# Shaping a nanobody against the histidine kinase FilI

A phenylalanine sits on a loop of the target, the methanogenesis regulatory histidine kinase FilI from Methanothrix harundinacea, with an arginine just before it and a tryptophan just after. The binder is a nanobody of 121 residues.

Target sequence: RDRLLSASAAASYSLLVNYDIDQIIIDVLQLLGEAVEADRAYIFENQTVDGEVLMSQRYEWTKGEVEPQINNPVLQSLPYHPDSSTFYEIISRGRPYVGLVKDLPESERAYLAPQGIVSILIVPIFVEDRLWGFIGFDDCHRERFWSNGEISVLQVAAGSIGGAFIR

Starting nanobody: DVQLVESGGGLVQPGGSLRLSCAASGFTFSRYHMGWFRQAPGKEREFIGVISDSGGSTSYADSEKGRFTISRDNSKNTLYLQMNSLRPEDTAVYYCAASYFWTSWHEYDYWGQGTLVTVSS

This is the structural model for those sequences.
Amino acid sequence: RDRLLSASAAASYSLLVNYDIDQIIIDVLQLLGEAVEADRAYIFENQTVDGEVLMSQRYEWTKGEVEPQINNPVLQSLPYHPDSSTFYEIISRGRPYVGLVKDLPESERAYLAPQGIVSILIVPIFVEDRLWGFIGFDDCHRERFWSNGEISVLQVAAGSIGGAFIR
Amino acid sequence: DVQLVESGGGLVQPGGSLRLSCAASGFTFSRYHMGWFRQAPGKEREFIGVISDSGGSTSYADSEKGRFTISRDNSKNTLYLQMNSLRPEDTAVYYCAASYFWTSWHEYDYWGQGTLVTVSS
């Protein structure tokens, strides 16, 4: 827990003082991902096309030999499917989306299970009161539990990331 | 109707041990993840730990330092909390709770009425 607080503080400082956001975001994902002992950490950005919100993976960090997803075309311009999925409803209201993949609706399992994800934590990123995207963390090996303390610290970190994207 | 009924609370001296039980009915116990919480007088409810629906995975709050062990018996629809090396600050009402999702973030779906544990000389 102290490691996560220290990592979040370091990440927030790096985002504040650096201008090359692409370079810094990868370092931030590694810092946070290692602190929570995740297998992947990543950022998706939203875009709206013809009134539909789509998500695209923009950044990724992976631990060791975990299969990267950054070049997976299925994760680009991906619709949220709000009619058959609660994911968008949850994160658009500012709530983390968290749990075991086996417990999720089929609409989410169809995207998450092929990536080898067992447990997932998604924290929304807001920019000027709009859902800009989200930061996510995967455990691909175990039924990892995400504590309230971890989630709260990561919500603060997501705010710092959102602030950096304003710039 | 869903019911979660805790038992096994009582007075225990510091350093002692106590085993709490939570009997469940009215829902499919083996499909729900189960948690233990406690609330000391004048304090907010505190998460203790959680055990997965199959019993294969557990997670504990850092503050417990391995003194508490959660287990379950799906054939008896019962959740357990073994508490060792009890301290006066462990005095609280202890609650079991059930959640469809593996998380401490959201309100759990079902809650018991609680059982009082008092740790005092």
């Amino acid at each position: 827990r102290d490691r996560l607080l220290s990592a979040s503080a370091a990440a927030s400082y790096s985002l504040l003082v650096n201008y090359d956001i692409d370079q810094i975001i990868i370092d931030v994902l590694q810092l946070l991902g290692e602190a929570v002992e995740a297998d992947r950490a990543y950022i998706f950005e939203n875009q709206t096309v013809d009134g539909e919100v789509l998500m695209s993976q923009r950044y990724e960090w992976t631990k060791g030999e975990v299969e990267p997803q950054i070049n997976n075309p299925v994760l680009q311009s991906l619709p949220y499917h709000p009619d058959s999925s609660t994911f968008y409803e949850i994160i658009s209201r500012g709530r983390p989306y968290v749990g075991l993949v086996k417990d999720l609706p089929e609409s989410e399992r169809a995207y998450l299970a092929p990536q080898g994800i067992v447990s997932i934590l998604i924290v929304p990123i807001f920019v000027e009161d709009r859902l800009w995207g989200f930061i996510g963390f995967d455990d691909c090996h175990r039924e990892r539990f995400w504590s309230n303390g971890e989630i709260s610290v990561l919500q603060v970190a997501a705010g710092s990331i959102g602030g950096a994207f304003i710039r | 109707d869903v019911q979660l009924v805790e038992s096994g609370g009582g007075l225990v001296q510091p350093g002692g041990s106590l085993r709490l039980s939570c009997a469940a009915s009215g829902f499919t116990f083996s499909r729900y993840h189960m948690g233990w919480f406690r609330q000391a007088p004048g304090k907010e409810r505190e998460f203790i730990g959680v055990i997965s629906d199959s019993g294969g995975s557990t997670s504990y709050a850092d503050s417990e330092k391995g003194r508490f062990t959660i287990s379950r018996d799906n054939s008896k629809n019962t959740l357990y909390l073994q508490m060792n090396s009890l301290r006066p600050e462990d005095t609280a009402v202890y609650y079991c709770a059930a959640s469809y999702f593996w998380t401490s973030w959201h309100e759990y779906d079902y809650w018991g009425q609680g059982t009082l544990v008092t740790v005092s000389s």

That phenylalanine is Phe145, with both chains numbered sequentially rather than by an antibody scheme. Every structure and effect on binding here is a computed estimate, presumably reasonable but never measured. Each variant is made from the best design so far, called the working design, and compared with it.

## 1. V50G

Is V50G, in the binder's CDR2, predicted to improve on the starting design? No, the two are roughly equal. Neither valine nor glycine gives a reliable placement on the target, so there are no contacts to compare. The start remains the working design.

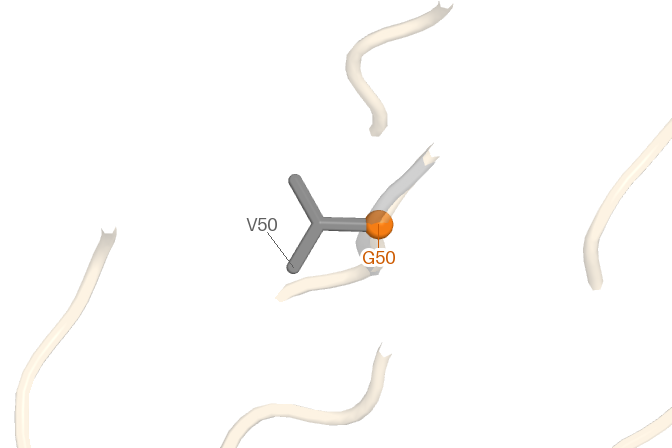
V50G, with the old binder overlaid on the new pose, the old side chain gray and the new residue orange; target residues, blue in other close-ups, are too distant to draw. These views use one predicted model apiece and draw its polar contacts as dashes; the text follows the consensus of the predictions, so the two can differ.

## 2. V50A

Does the V50A variant lose predicted affinity? No, it gains a great deal. The nanobody now settles into a definite pose, with its Ala50 against the target's Phe145. A methyl group may suit a space where valine is too bulky and glycine offers nothing. This becomes the working design.

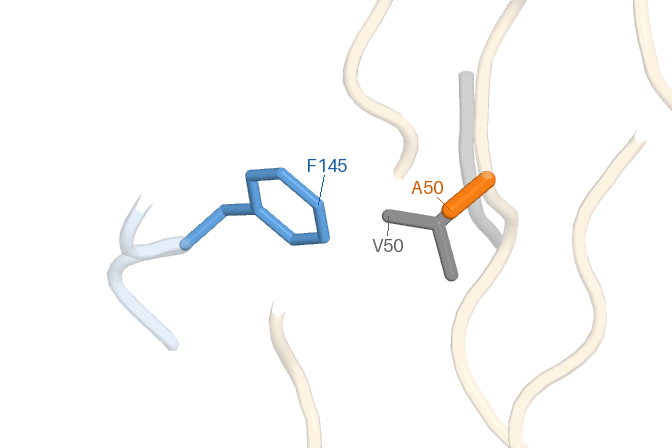
V50A beside the target's Phe145.

## 3. W102F

Is W102F, in CDR3, bad news for binding? No, the prediction is neutral news. The binder's Trp102 lies against the target's Leu100, Glu143 and Phe145 and hydrogen-bonds to the Glu143 backbone. Phenylalanine cannot make that bond, and in a different pose it meets the target's Thr86, Ile90 and Tyr97. The new packing may offset the loss, but Trp102 stays.

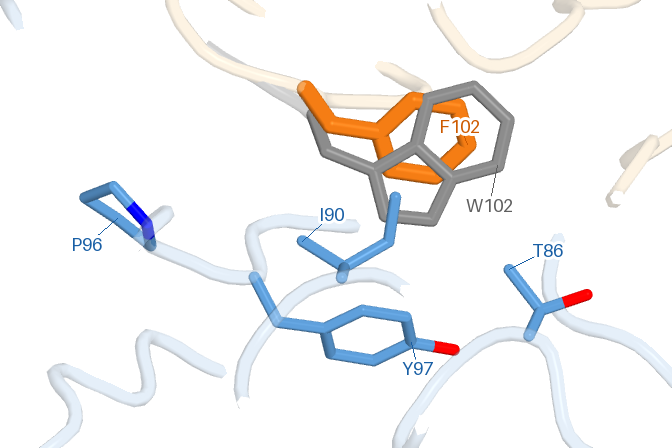
W102F in overlay, with the target's Thr86, Ile90, Pro96 and Tyr97.

## 4. H33F

Does H33F, in CDR1, make this a weaker binder? Yes, it is predicted to be far weaker. The binder's His33 hydrogen-bonds to the target's Asp103, whereas the variant finds no dependable pose. Phenylalanine has no polar atom to offer a carboxylate, which probably explains the loss.

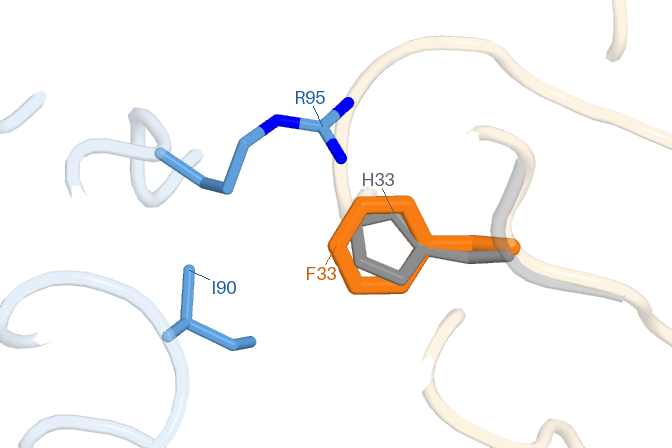
H33F in overlay, with the target's Ile90 and Arg95.

## 5. F101L

Would F101L, in CDR3, be expected to improve on the working design? No, it is a large step backward. The binder's Phe101 only grazes the target's Val98 and Leu104, yet with leucine the placement becomes uncertain. Such light contacts do not explain the result; perhaps the ring supports the shape of CDR3.

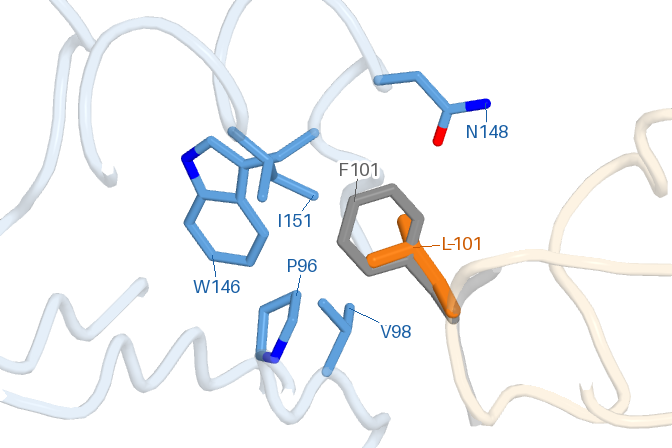
F101L in overlay, with the target's Pro96, Val98, Trp146, Asn148 and Ile151.

## 6. H33F and H106Y

Does pairing H33F with the CDR3 change H106Y cost affinity? Yes, much predicted affinity is lost. The binder's His106 has no consistent partner at this stage, while its His33 bonds to the target's Asp103. The variant has no settled pose, just as with H33F alone, so it says little about tyrosine at 106.

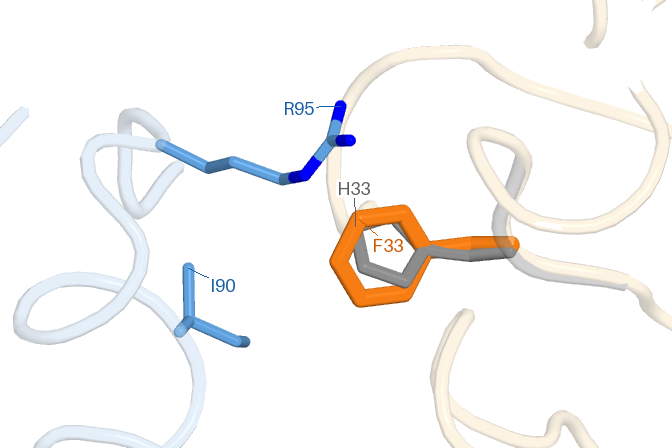
The H33F change of this pair in overlay, with the target's Ile90 and Arg95.

## 7. A50S

Frankly, is A50S bad news for binding? Yes, predicted binding suffers badly. The binder's Ala50 rests on the target's Phe145, and with serine no trustworthy pose remains. Serine adds only a hydroxyl, but burying that group beside a nonpolar ring may be costly.

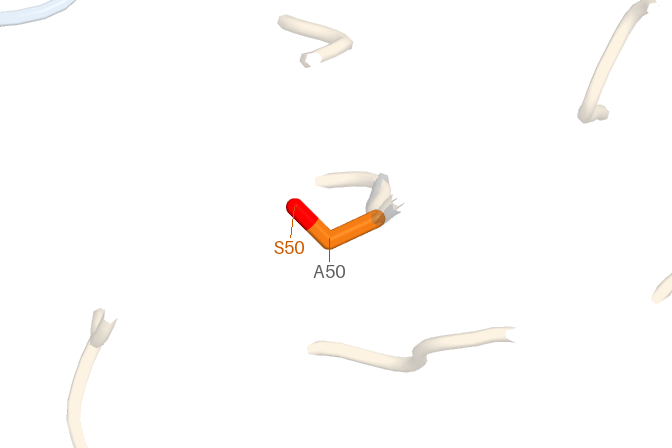
A50S in overlay, with no target residue near enough to draw.

## 8. S59W and S104D

Do S59W in CDR2 and S104D in CDR3 make a weaker binder? No, a far stronger one is predicted. Both binder serines touch the target's Phe145, and both replacements keep that contact while reaching its Ser147. The binder's Asp104 also packs against the target's Asn148 and retains a hydrogen bond to its backbone, although a backbone-to-backbone bond with the target's Trp146 goes.

Broader coverage of this loop plausibly accounts for the gain, but neither change can take the credit alone. Both are carried forward.

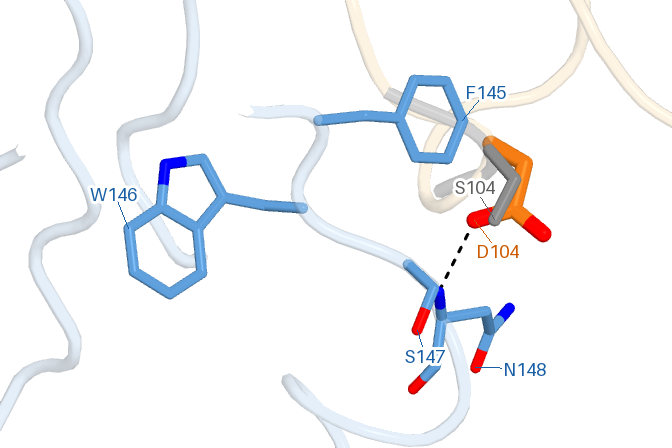
S104D with the target's Phe145, Trp146, Ser147 and Asn148.

## 9. A50F and D104V

Are A50F and D104V together predicted to be an improvement? No, they are a long step backward. The binder's Ala50 and Asp104 both lie against the target's Phe145 loop, and the variant cannot be placed with confidence. Crowding at 50 or the loss of a polar side chain at 104 could be responsible.

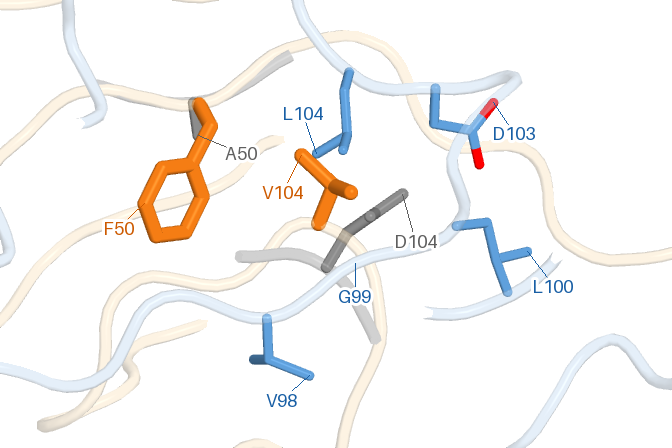
A50F and D104V in overlay, with the target's Val98, Gly99, Leu100, Asp103 and Leu104.

## 10. Y100K and H106Y

Does the CDR3 variant with Y100K and H106Y lose affinity? Yes, the computed loss is large. The binder's Tyr100 packs against the target's Asp103 and bonds to its backbone, while lysine hardly reaches it despite the opposite charge. At binder position 106, a hydrogen bond to the target's Arg95 gives way to packing and a backbone bond at its Val98.

Elsewhere, the binder's His33 and Trp105 gain packing, but its Ala50 leaves the target's Phe145 and its Ser57 loses a bond to the target's Glu143. With so much shifting, the blame cannot be assigned from this variant alone.

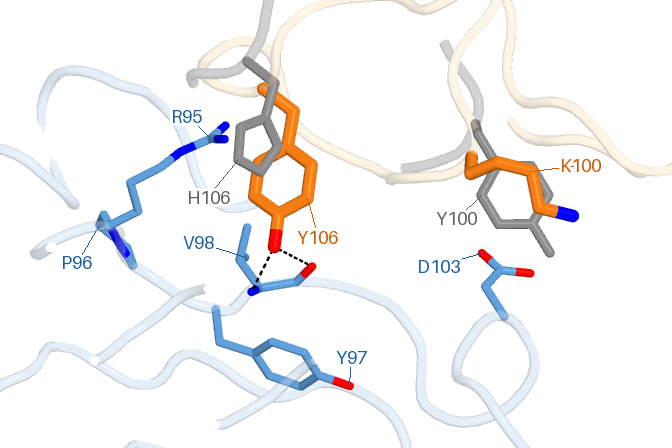
Y100K and H106Y with the target's Arg95, Pro96, Tyr97, Val98 and Asp103.

## 11. Y100H and W105Y

Are Y100H and W105Y, both in CDR3, bad news? No, good news: predicted binding rises. The binder's Tyr105 keeps tryptophan's contacts with the target's Pro96, Asn148 and Ile151 and adds a hydrogen bond to Gln155 on a target helix. The binder's His100 only brushes the target's Asp103, and its Ala50 eases away from Phe145 on the target loop. The new bond may outweigh these losses, though the changes are not tested separately. Both join the working design.

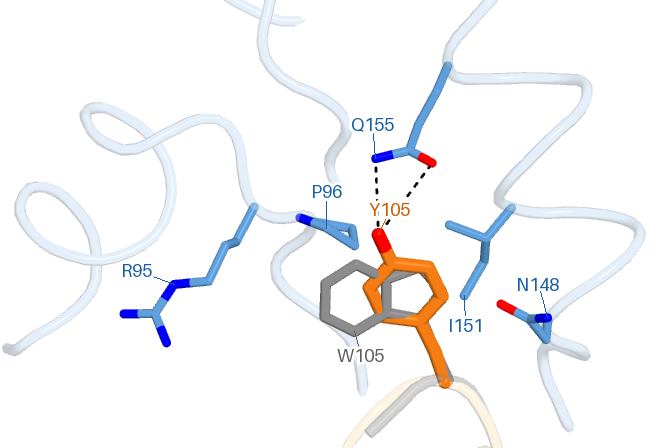
W105Y with the target's Arg95, Pro96, Asn148, Ile151 and Gln155.

## 12. D53W

Does D53W, in CDR2, weaken the binder? Yes, modelled binding is far weaker. The binder's Asp53 forms a salt bridge with the target's Lys102, although it also sits near the target's acidic Asp103 and Glu143. Tryptophan removes that repulsion but merely leans on the lysine. The salt bridge seems worth more than the relief.

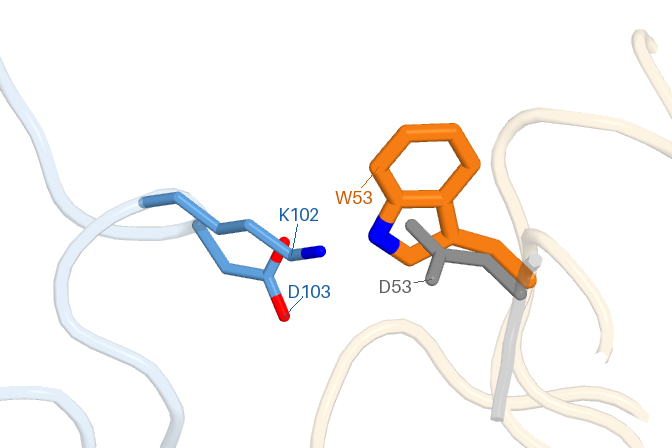
D53W with the target's Lys102 and Asp103.

## 13. A50Y

Is A50Y predicted to improve on the working design? No, it is a major step backward. The binder's Tyr50 packs against the target's Phe145, which alanine now only skims, and its His100 and Phe101 gain contacts too. However, the bond from the binder's Ser57 to the target's Glu143 disappears. The contacts explain so large a drop poorly; the ring may strain a spot suited to a small residue.

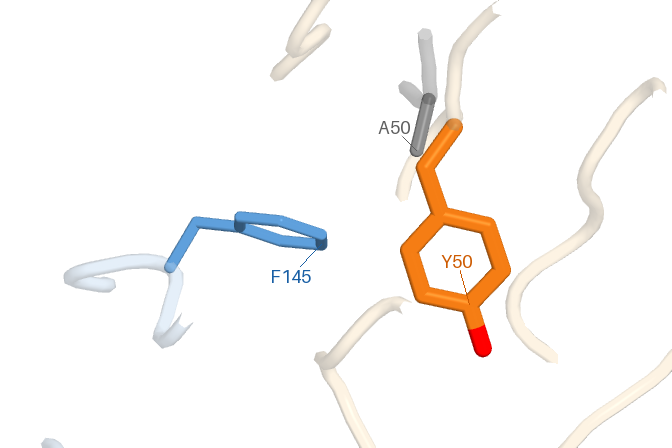
A50Y beside the target's Phe145.

## 14. H106W

Does the H106W variant lose affinity? Yes, predicted affinity falls. The binder's His106 lightly touches the target's Pro96 and Val98, whereas tryptophan presses on its Ile90, Arg95 and Val98. Meanwhile, the binder's Ser57 and Trp59 lose their respective contacts with the target's Glu143 and Ser147. The larger ring may nudge CDR2 out of position.

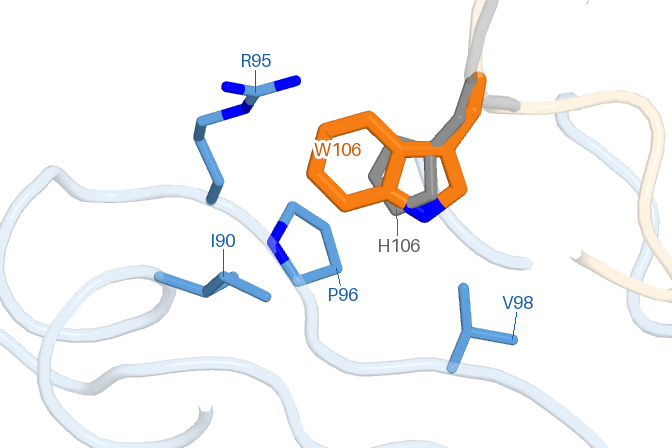
H106W with the target's Ile90, Arg95, Pro96 and Val98.

## 15. H106Y

Is H106Y on its own bad news for binding? No, good news: computed binding rises. In place of histidine's glancing contacts, the binder's Tyr106 packs against the target's Val98 and hydrogen-bonds to the backbone of its Pro96 and Val98. A ring tipped with a hydroxyl appears to have the reach this stretch needs. The change is kept, and it suggests that the earlier pairs containing it suffered from the other change or their different background.

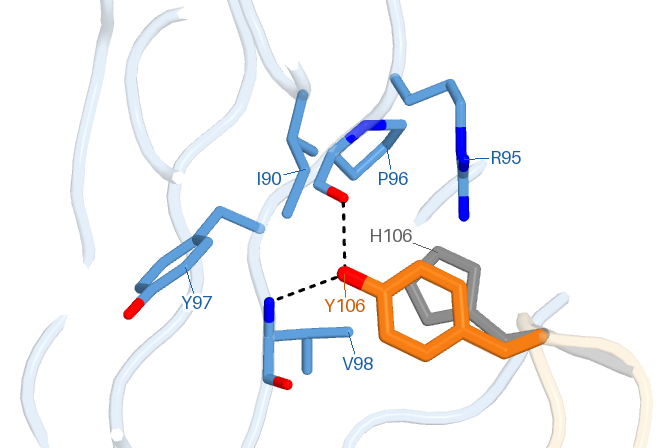
H106Y with the target's Ile90, Arg95, Pro96, Tyr97 and Val98.

## 16. A50Y and T103Q

Do A50Y and the CDR3 change T103Q make a weaker binder? Yes, a far weaker one in the prediction. The binder's Thr103 sits against the target's Val98 and bonds to the backbone of its Trp146, while the variant has no reliable pose. A50Y is already harmful alone, so glutamine's own effect is unknown.

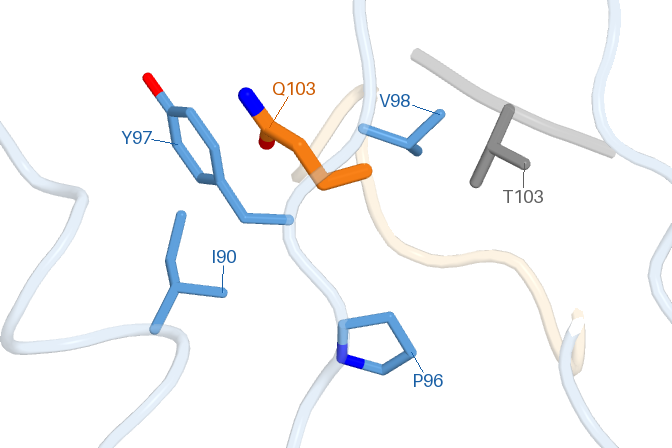
T103Q in overlay, with the target's Ile90, Pro96, Tyr97 and Val98.

## 17. T103F and D104Y

Would T103F with D104Y be expected to improve on the working design? No, it is a big step backward. The binder's Thr103 and Asp104 bond to the target backbone at Trp146 and Asn148. Their replacements sit in a different pose, Phe103 on the target's Thr86 and Ile90, and Tyr104 on its Val98, Leu104 and Pro105. Two large rings probably cannot fit where the short polar pair does.

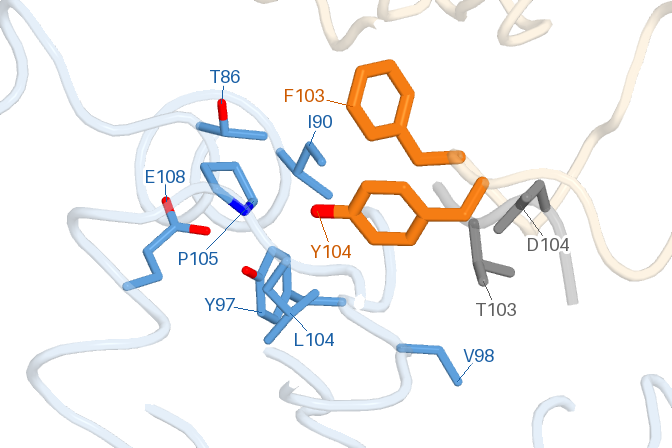
T103F and D104Y in overlay, with target residues including Thr86, Ile90, Val98, Leu104 and Pro105.

## What the predictions favor

The best design overall is variant 15, which carries V50A, S59W, Y100H, S104D, W105Y and H106Y. It is predicted to bind far better than the start, with a confidently modelled interface.

Final sequence: DVQLVESGGGLVQPGGSLRLSCAASGFTFSRYHMGWFRQAPGKEREFIGAISDSGGSTWYADSEKGRFTISRDNSKNTLYLQMNSLRPEDTAVYYCAASHFWTDYYEYDYWGQGTLVTVSS

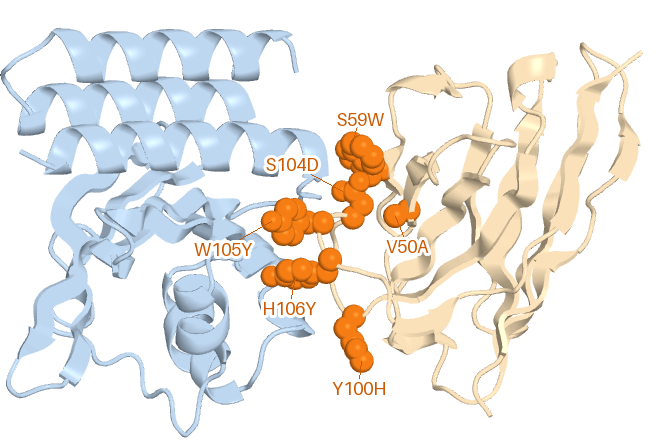
The whole final complex, with the target pale blue, the binder pale orange and side chains that differ from the start as orange spheres.

The predictions favor surrounding the target's Phe145 with aromatic residues: the binder's framework Phe47, Trp59 and Trp102, although phenylalanine at 102 does about as well in another pose. Nearby, binder position 50 does best with the small, nonpolar alanine.

In CDR3, they favor short polar residues, Thr103 and Asp104, that bond to the target backbone. Tyrosines follow at 105 and 106, each combining packing with hydrogen bonding, and Phe101 is worth keeping despite its slight contact. Polar partners complete the interface, with the binder's His33, Asp53 and Ser57 meeting the target's Asp103, Lys102 and Glu143, respectively.

They disfavor bulk or a hydroxyl at binder position 50, nonpolar rings at 33 or 53, paired aromatics at 103 and 104, and tryptophan at 106. On this surface, extra packing tends not to pay when it costs an existing hydrogen bond or salt bridge.